# Reading the interface between a minibinder and a LuxR family regulator

The surface this binder covers is mostly helical, with small and hydrophobic side chains in the middle and several arginines around them. It belongs to a LuxR family transcriptional regulator from Rhodospirillales, and the binder is a 91-residue helical protein. Nothing here is measured in a laboratory: every structure and outcome is computed.

Target sequence: MHQNAAVAASPSGPVAPPPPPRLTPRERQCLSLLGQGLLNKAIAHELGIARVTVDVHIASARRRLGARTREQALVKALRLDLIEVP

Starting binder: MEEEDAVEFLREILEEIDFDDRIEDAEEKGEDELVKLLAEVKEAPETRSSSILALLYRFLKEQLDPNKPDAREPLEAIERAFEAYERELEQ

Predicted complex (target, then binder):
Amino acid sequence: MHQNAAVAASPSGPVAPPPPPRLTPRERQCLSLLGQGLLNKAIAHELGIARVTVDVHIASARRRLGARTREQALVKALRLDLIEVP
Amino acid sequence: MEEEDAVEFLREILEEIDFDDRIEDAEEKGEDELVKLLAEVKEAPETRSSSILALLYRFLKEQLDPNKPDAREPLEAIERAFEAYERELEQ
């Protein structure tokens, strides 16, 4: 059992499904701008924050959504109604 | 965050960094040591070397004001990842 933190709370039978992923307001802002076609440098400029801060927010969003790529994170966030792309 | 999760998160942050853009910026500013560090990490992104962590620390310390609220969470995440990585190296 080397995936100790990933062992869900279902050792013996059905349990309530895990809550859906949640994104912070900054993570949502970053993904929404990504969906508008902005790369991380442009996202940082738009939000008035450091580029590395955007890098961390998108990486965190990918992890929260279980996404292997930033594009997969965008798709998952849209499917789950966590963000809107105007 | 667990140690394995912290190291994996650090790798995911590195994947989001646009190294070519950052190298070009550092070259324009004459930051020769930063150019070398970026190139080292770009060429060996799979390594868990101290160079990767030093680069991330340098980025966060130089580009974030630690007194601003939006800088604190990313800095704390990197510090936890750095501590977890150091513990792995001692084994």
């Amino acid at each position: 059992m080397h995936q100790n933190a990933a062992v869900a709370a279902s050792p013996s039978g059905p349990v309530a499904p895990p809550p859906p992923p949640r994104l912070t307001p900054r993570e949502r802002q970053c993904l929404s701008l990504l969906g508008q076609g902005l790369l991380n440098k442009a996202i940082a400029h738009e939000l008035g924050i450091a580029r590395v801060t955007v890098d961390v927010h998108i990486a965190s969003a990918r992890r929260r959504l279980g996404a292997r790529t930033r594009e997969q994170a965008l798709v998952k966030a849209l499917r789950l109604d966590l963000i809107e792309v105007p | 965050m667990e140690e394995e999760d912290a190291v994996e998160f650090l790798r995911e942050i590195l994947e989001e960094i646009d190294f070519d853009d950052r190298i070009e910026d550092a070259e324009e500013k004459g930051e020769d040591e930063l150019v070398k560090l970026l190139a080292e990490v770009k060429e060996a992104p799979e390594t868990r070397s101290s160079s990767i962590l030093a680069l991330l620390y340098r980025f966060l310390k130089e580009q974030l004001d630690p007194n601003k609220p939006d800088a604190r969470e990313p800095l704390e995440a990197i510090e936890r990842a750095f501590e977890a990585y150091e513990r792995e190296l001692e084994q």

Each design puts mutations into the running best, initially the starting binder, and is compared with it.

## The binder's first helix

Is it bad news to change aspartate 5 to glutamate, phenylalanine 9 to valine, glutamate 12 to phenylalanine and glutamate 15 to aspartate? Neither good nor bad, by prediction, so the running best stands. Glu5 swaps a backbone hydrogen bond with target Arg63 for a salt bridge, and Asp15 stays paired with target Arg62. Val9 gives up target Ala59 and Ser60, while Phe12 loses its salt bridge to Arg63 but covers Ala59, Arg62 and Arg63. Gains and losses may cancel.

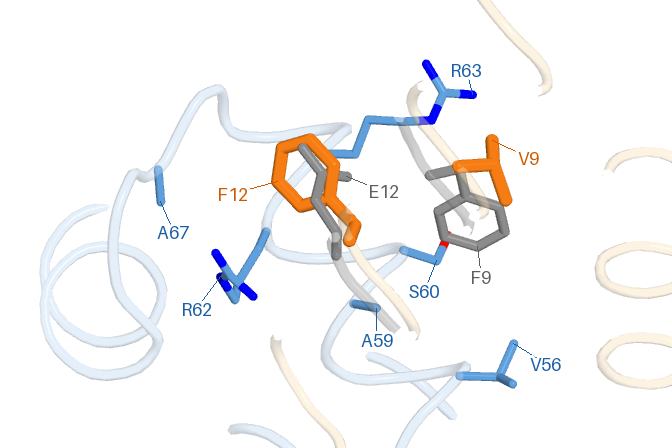
Phenylalanine 9 to valine and glutamate 12 to phenylalanine near target Ala59, Arg62 and Arg63, with old side chains gray, new ones orange and target residues blue. These views use one predicted model apiece and draw its polar contacts as dashes; the description keeps to bonds found in a majority of the models.

What happens on changing glutamate 8 to aspartate, phenylalanine 9 to leucine, glutamate 16 to lysine and proline 74 to methionine? Predicted binding deteriorates sharply, and the binder cannot be reliably placed. Binder Glu16 normally forms salt bridges with target Arg62 and Arg70, which would repel lysine. That is a likely cause, though four residues change at once.

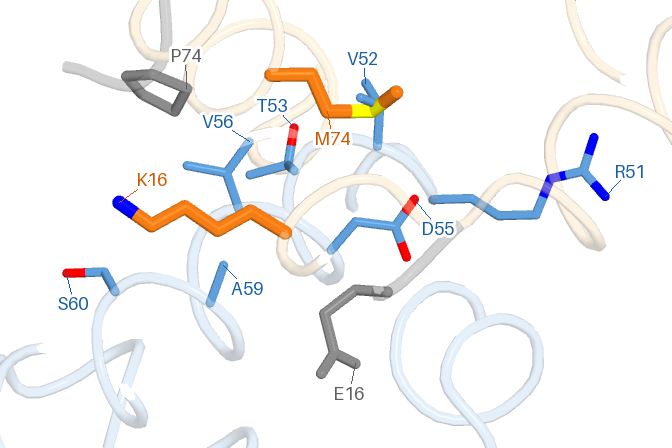
Glutamate 16 to lysine and proline 74 to methionine, laid onto the earlier pose, with target Asp55, Val56 and Ala59.

Which way does affinity move with isoleucine 13 to leucine and glutamate 16 to tryptophan? Steeply downward in the model, which finds no dependable arrangement. Binder Ile13 rests against target Val56, and leucine is a mild substitute. Tryptophan seems the greater disturbance, putting a bulky, uncharged ring where Glu16 meets the arginines and hydrogen-bonds to target Asn40.

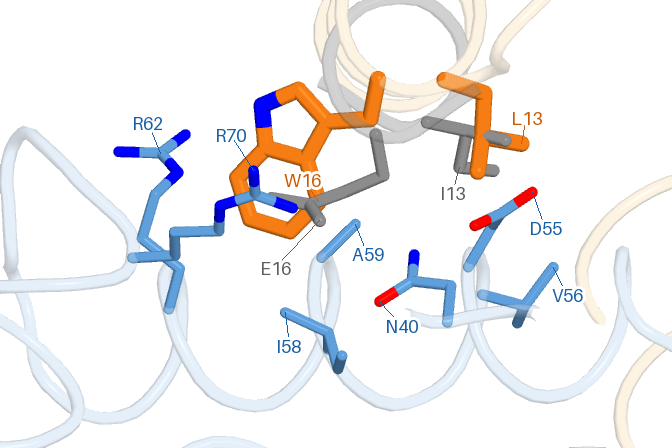
Isoleucine 13 to leucine and glutamate 16 to tryptophan, with target Asn40, Val56, Arg62 and Arg70.

Would the binder lose grip with glutamate 12 to alanine, isoleucine 13 to alanine, glutamate 15 to glutamine and glutamate 16 to phenylalanine? Yes, its predicted grip loosens greatly, and its position becomes uncertain. The mutations remove the acids paired with target Arg62, Arg63 and Arg70 and shrink the side chain against Val56. Their shares of the damage cannot be separated.

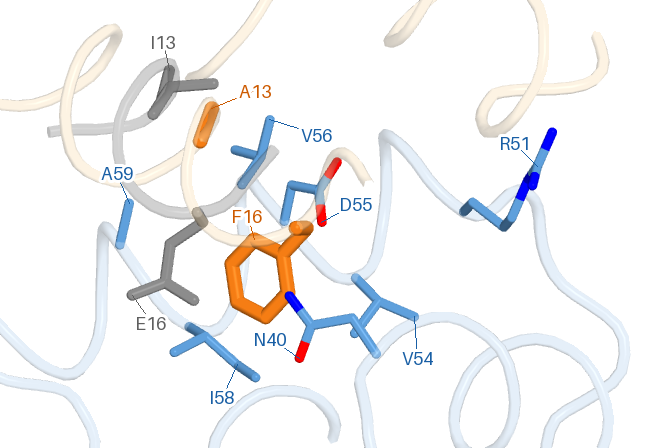
Isoleucine 13 to alanine and glutamate 16 to phenylalanine, laid onto the earlier pose, with target Asn40, Val56 and Ala59.

Would glutamate 8 to glutamine and glutamate 16 to leucine hurt? Yes, they are predicted to hurt badly, leaving no trustworthy complex. Binder Glu8 only grazes target Arg63, so suspicion falls on position 16. Leucine might reproduce the glutamate's packing against target Asp55, Ile58 and Ala59, but it offers neither charge nor a hydrogen-bonding tip.

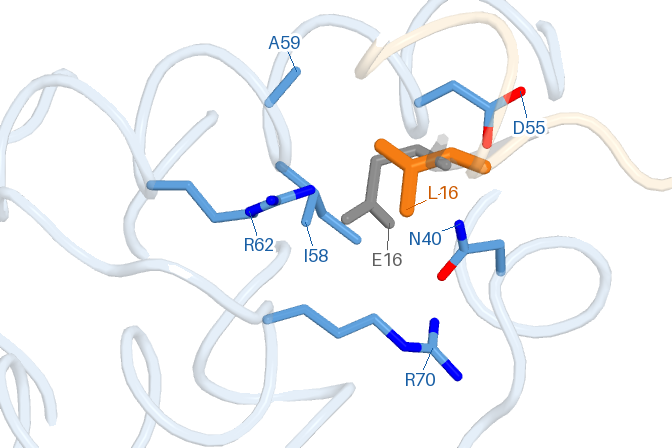
Glutamate 16 to leucine, with target Asn40, Ile58, Arg62 and Arg70.

Does binding improve with glutamate 16 to phenylalanine, isoleucine 17 to lysine, phenylalanine 59 to glycine and proline 74 to threonine? No, modelled binding declines severely, with no settled placement. Glu16 is again missing, along with the side chains lying against target Asp55 and Val56. Binder Phe59 makes no lasting target contact, but glycine there could destabilize helix 4.

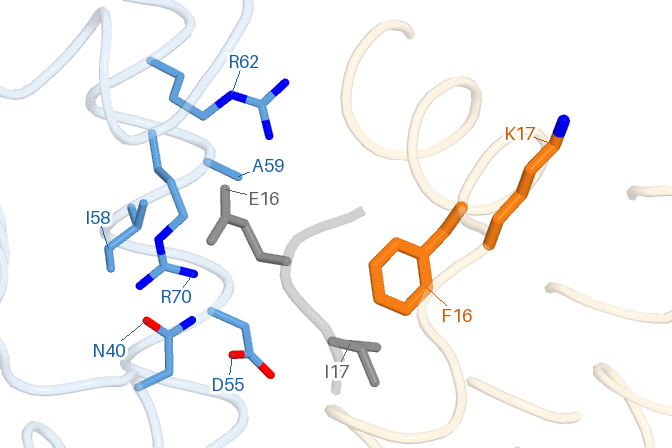
Glutamate 16 to phenylalanine and isoleucine 17 to lysine, laid onto the earlier pose, with target Asp55, Arg62 and Arg70.

Is glutamate 12 to asparagine bad news? No, it is predicted to be very good news, and this design becomes the running best. The salt bridge to target Arg63 goes, but Asn12 nestles against Ala59 and Arg62 and hydrogen-bonds to the latter. Binder Ile13 now reaches target Ala59, Asp70 meets target Ile49, and Glu73 hydrogen-bonds to target Thr24, while binder Asp5 and Leu60 lose contacts. The shorter amide probably lets the binder seat better, which can outweigh a salt bridge.

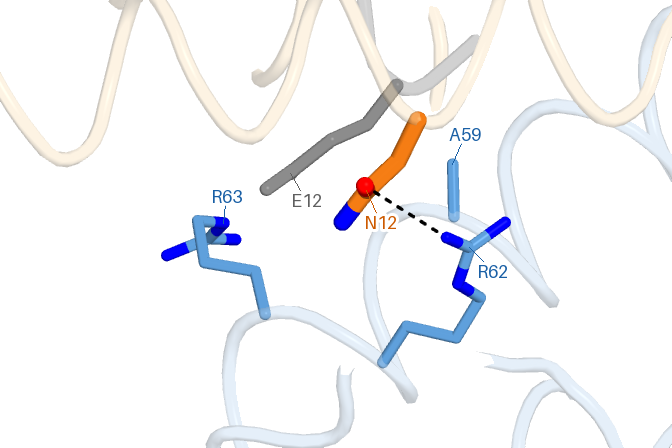
Glutamate 12 to asparagine, with target Ala59, Arg62 and Arg63.

## The flanks of the interface

What happens with isoleucine 17 to leucine and aspartate 70 to isoleucine? Binding probably deteriorates a great deal, according to the model. Leu17 only brushes target Asp55, and Ile70 loses the salt bridge to target Arg26 and most of the contact with Ile49. Binder Glu73 also leaves target Thr24, and Phe9 leaves target Val56, suggesting that the whole interface shifts.

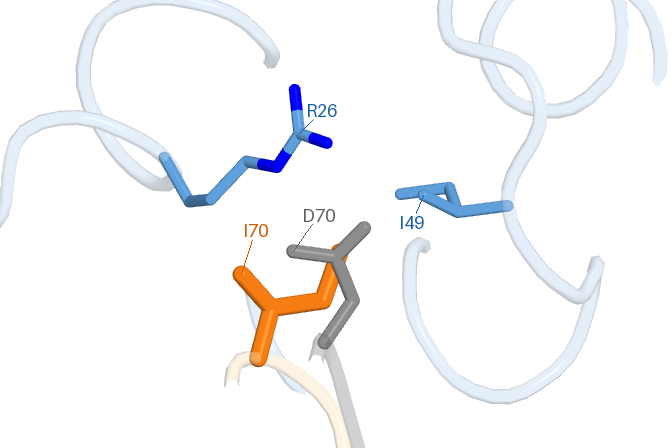
Aspartate 70 to isoleucine, with target Arg26 and Ile49.

Which way does affinity move with aspartate 5 to glutamate, arginine 22 to tyrosine, arginine 80 to glutamate and glutamate 86 to lysine? Upward, by prediction, and all four mutations enter the running best. The longer Glu5 reaches target Arg63 for a salt bridge. Binder Arg22 paired with target Asp55 but sat close to the like charge of Arg51. Tyr22 lies against Arg51 without that repulsion and hydrogen-bonds to Asp55 and the backbone of target Val52. Positions 80 and 86 make no sustained contact, and no single mutation can take the credit.

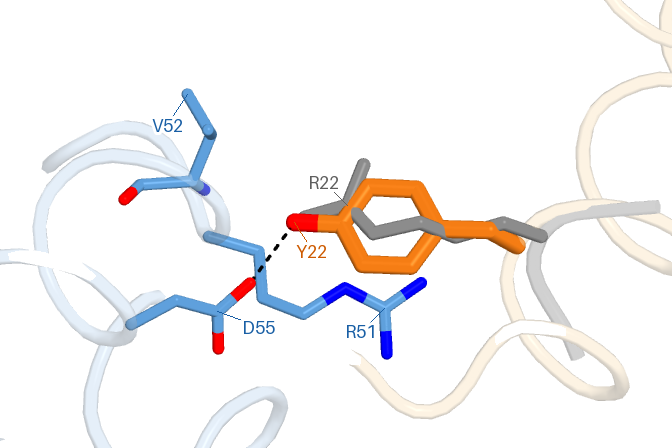
Arginine 22 to tyrosine, with target Arg51, Val52 and Asp55.

Would grip suffer with leucine 53 to phenylalanine, phenylalanine 59 to tyrosine, asparagine 67 to glycine and proline 74 to alanine? Yes, it is expected to loosen, so the running best stands. The first three positions have little or no target contact. Ala74 keeps target Val56 but loses Thr53, while binder Gln63 leaves target Val52 and Glu73 leaves target His57. Thinner packing is a plausible cause.

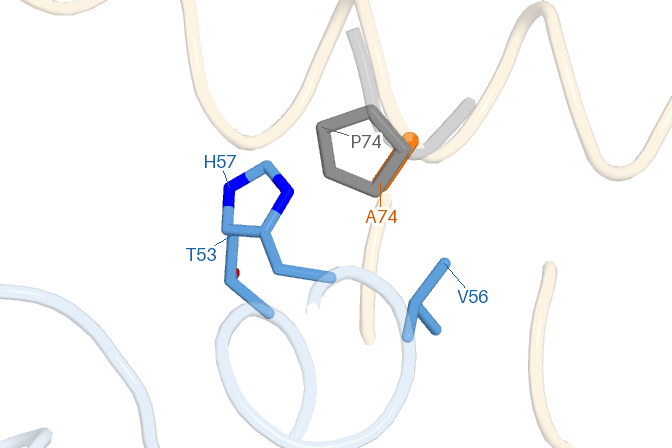
Proline 74 to alanine, with target Thr53, Val56 and His57.

Would aspartate 21 to glutamate hurt? No real effect is predicted, and the mutation is not kept. Glu21 retains the salt bridge to target Lys41 but drops the one to Arg51. Binder Asp70 also trades its pairing with target Arg26 for a hydrogen bond to Thr53. These peripheral charge pairs appear negotiable.

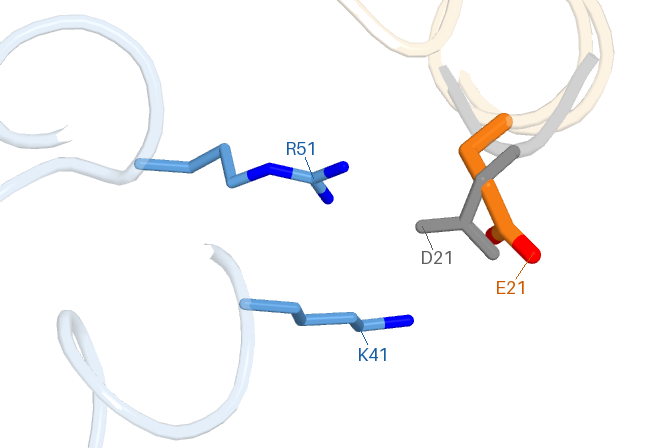
Aspartate 21 to glutamate, with target Lys41 and Arg51.

Does binding improve with methionine 1 to glutamine, glutamate 5 to aspartate, leucine 60 to methionine and proline 74 to histidine? No, computed binding declines sharply. Position 1 loses target Arg63, and Asp5 scarcely reaches it. Met60 and His74 both gain contact with target Val52, but position 74 leaves Thr53, binder Leu64 leaves Val52, and Glu73 leaves target Thr24. The new contacts seem to come at the expense of the existing fit.

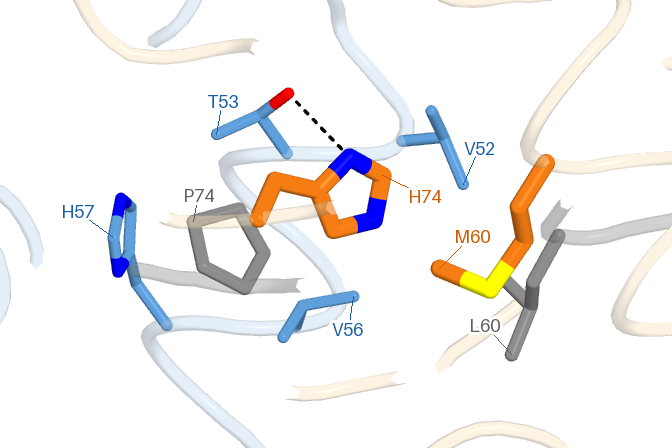
Leucine 60 to methionine and proline 74 to histidine, with target Val52, Thr53, Val56 and His57.

## Across the target's charged residues

Are glutamate 5 to valine and tyrosine 22 to lysine bad news? Yes, very bad news in the prediction, which no longer places the binder reliably. Valine cannot form Glu5's salt bridge with target Arg63, and lysine replaces the ring beside target Arg51 with a flexible positive chain. Charge alone is a doubtful explanation at position 22, since earlier designs dock with arginine there.

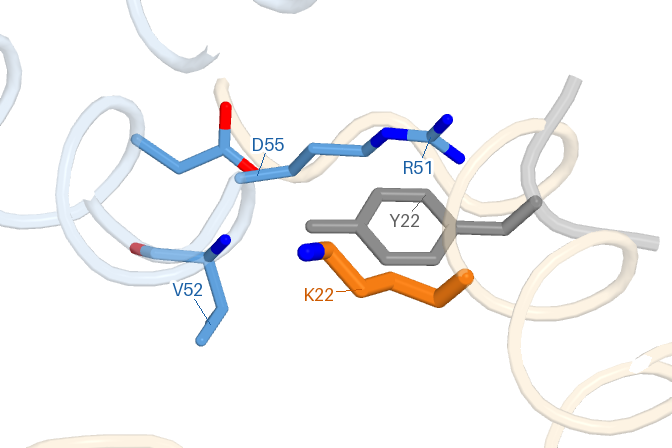
Tyrosine 22 to lysine, with target Arg51, Val52 and Asp55.

What happens with glutamate 5 to lysine, isoleucine 13 to glutamate, glutamate 16 to aspartate and glutamate 73 to arginine? Predicted binding deteriorates drastically, with no credible complex. Lys5 would face target Arg63, Glu13 puts charge against nonpolar Val56 and Ala59, and Arg73 replaces the partner of target Thr24. Asp16 keeps its charge but may be too short, which this crowded design cannot establish.

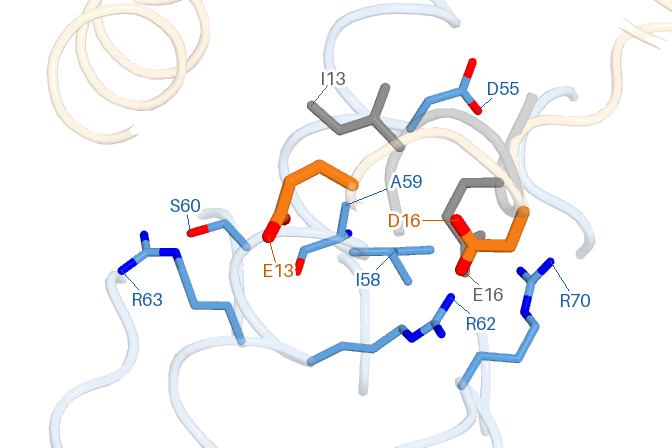
Isoleucine 13 to glutamate and glutamate 16 to aspartate, laid onto the earlier pose, with target Ala59, Arg62 and Arg70.

Which way does affinity move with tyrosine 22 to arginine and glutamine 63 to methionine? It stays put in the model, and so does the running best. Arg22 exchanges the tyrosine's hydrogen bonds for a salt bridge to target Asp55, and binder Asp25 pairs with target Arg51, perhaps offsetting the repulsion there. Met63 touches target Val52 as glutamine did. Tyrosine therefore looks optional, unless methionine masks its loss.

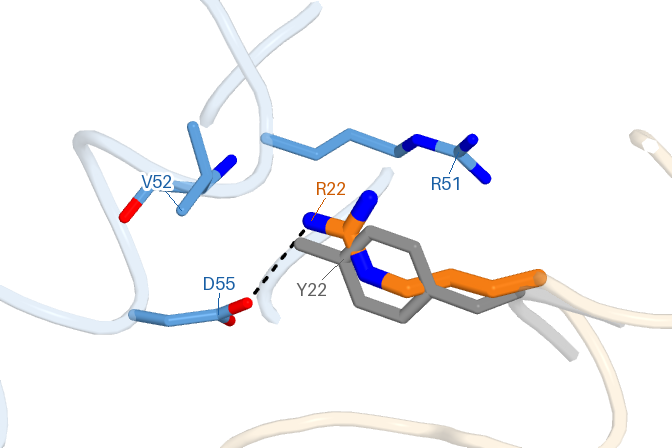
Tyrosine 22 to arginine, with target Arg51, Val52 and Asp55.

## The binder's fifth helix

Would the binder lose grip with proline 74 to alanine alone? Yes, its predicted grip loosens, and proline stays. Alanine again holds target Val56 but misses Thr53, and new contacts from binder Leu64 to target Thr53 and Asp70 to target Arg26 do not compensate. Proline's compact ring probably fills this spot better, and this mutation could account for the earlier decline with Ala74.

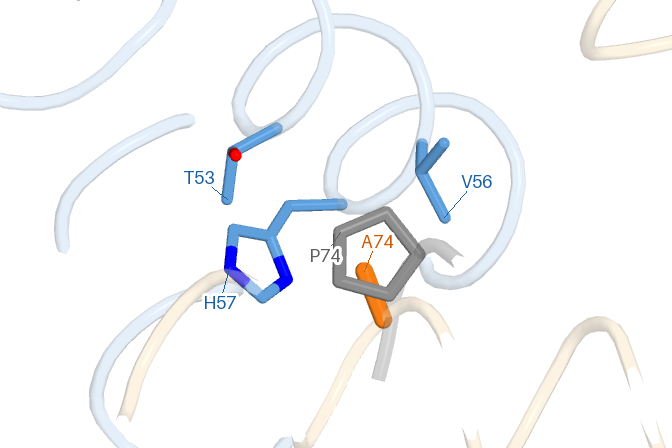
Proline 74 to alanine, with target Thr53, Val56 and His57.

Would glutamate 5 to glutamine and proline 74 to tyrosine hurt? Yes, a large loss is predicted. Gln5 gives up the salt bridge to target Arg63. Tyr74 hydrogen-bonds to target Glu27 and His57 and reaches Ser60, and binder Glu73 pairs with target Arg64. Yet position 74 leaves target Thr53, binder Asp70 leaves Ile49, and Glu73 leaves Thr24. The large ring may push this helix out of place.

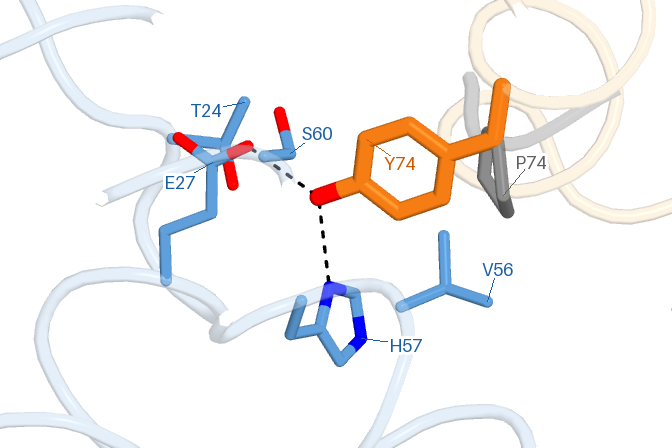
Proline 74 to tyrosine, the old binder laid onto the new pose, with target Thr24, Glu27, Val56 and His57.

Does binding improve with alanine 77 to leucine and phenylalanine 82 to tyrosine? Yes, predicted binding improves, and both are kept. Where alanine made no lasting contact, Leu77 lightly touches target Glu27, Val56, Ser60, Arg63 and Arg64. Position 82 stays off the target. Leucine may fill a gap, but such faint contacts do not fully explain the gain.

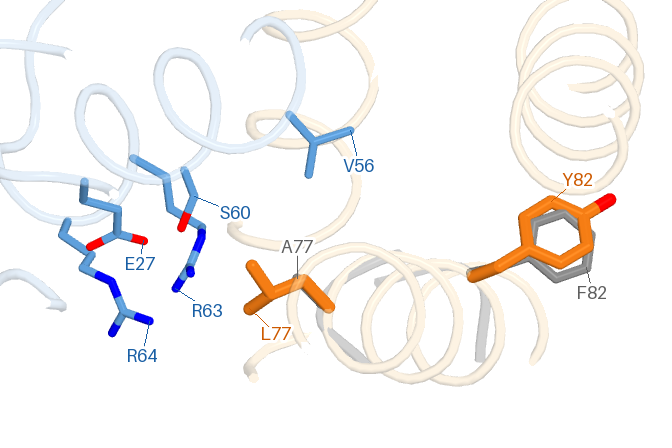
Alanine 77 to leucine and phenylalanine 82 to tyrosine, with target Glu27, Val56, Ser60, Arg63 and Arg64.

## What the target wants

This last design is the overall best, with a confidently modelled interface and far better predicted binding than the start. It carries Glu5, Asn12, Tyr22, Leu77, Glu80, Tyr82 and Lys86.

Final binder: MEEEEAVEFLRNILEEIDFDDYIEDAEEKGEDELVKLLAEVKEAPETRSSSILALLYRFLKEQLDPNKPDAREPLELIEEAYEAYKRELEQ

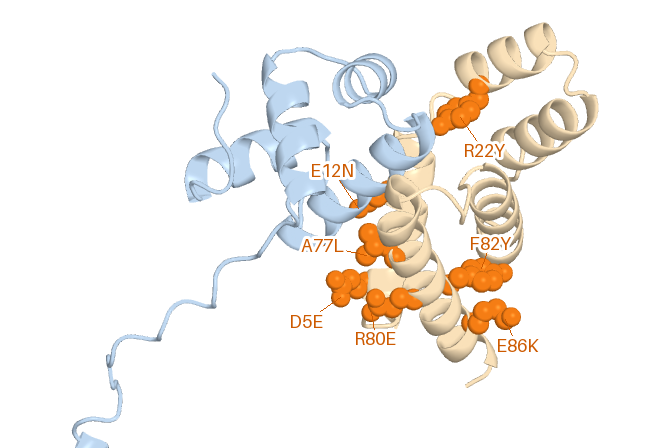
The final complex, with the target pale blue, the binder pale orange and side chains that differ from the start as orange spheres.

The predictions favor glutamate at binder position 16, facing target Asn40, Arg62 and Arg70. Every design replacing it fails to dock reliably, although none changes it alone. Asparagine at 12, beside target Ala59 and Arg62, is the clearest single gain. Acids at 5 and 15 suit target Arg63 and Arg62, with glutamate preferred at 5.

Around target Val56, the predictions favor close nonpolar packing from binder Phe9, Ile13 and Pro74, with leucine a plausible addition at 77. On the flanks, they accept tyrosine or arginine at 22 and either acid at 21, and they favor keeping Ile17 and Asp70.

They weigh against stripping acids from helix 1 wholesale, aiming lysines at the target's arginines, and replacing Pro74 with either alanine or a bulky residue. They also discourage mutations that pull binder Glu73 away from target Thr24, a loss repeatedly accompanied by a large drop in predicted binding.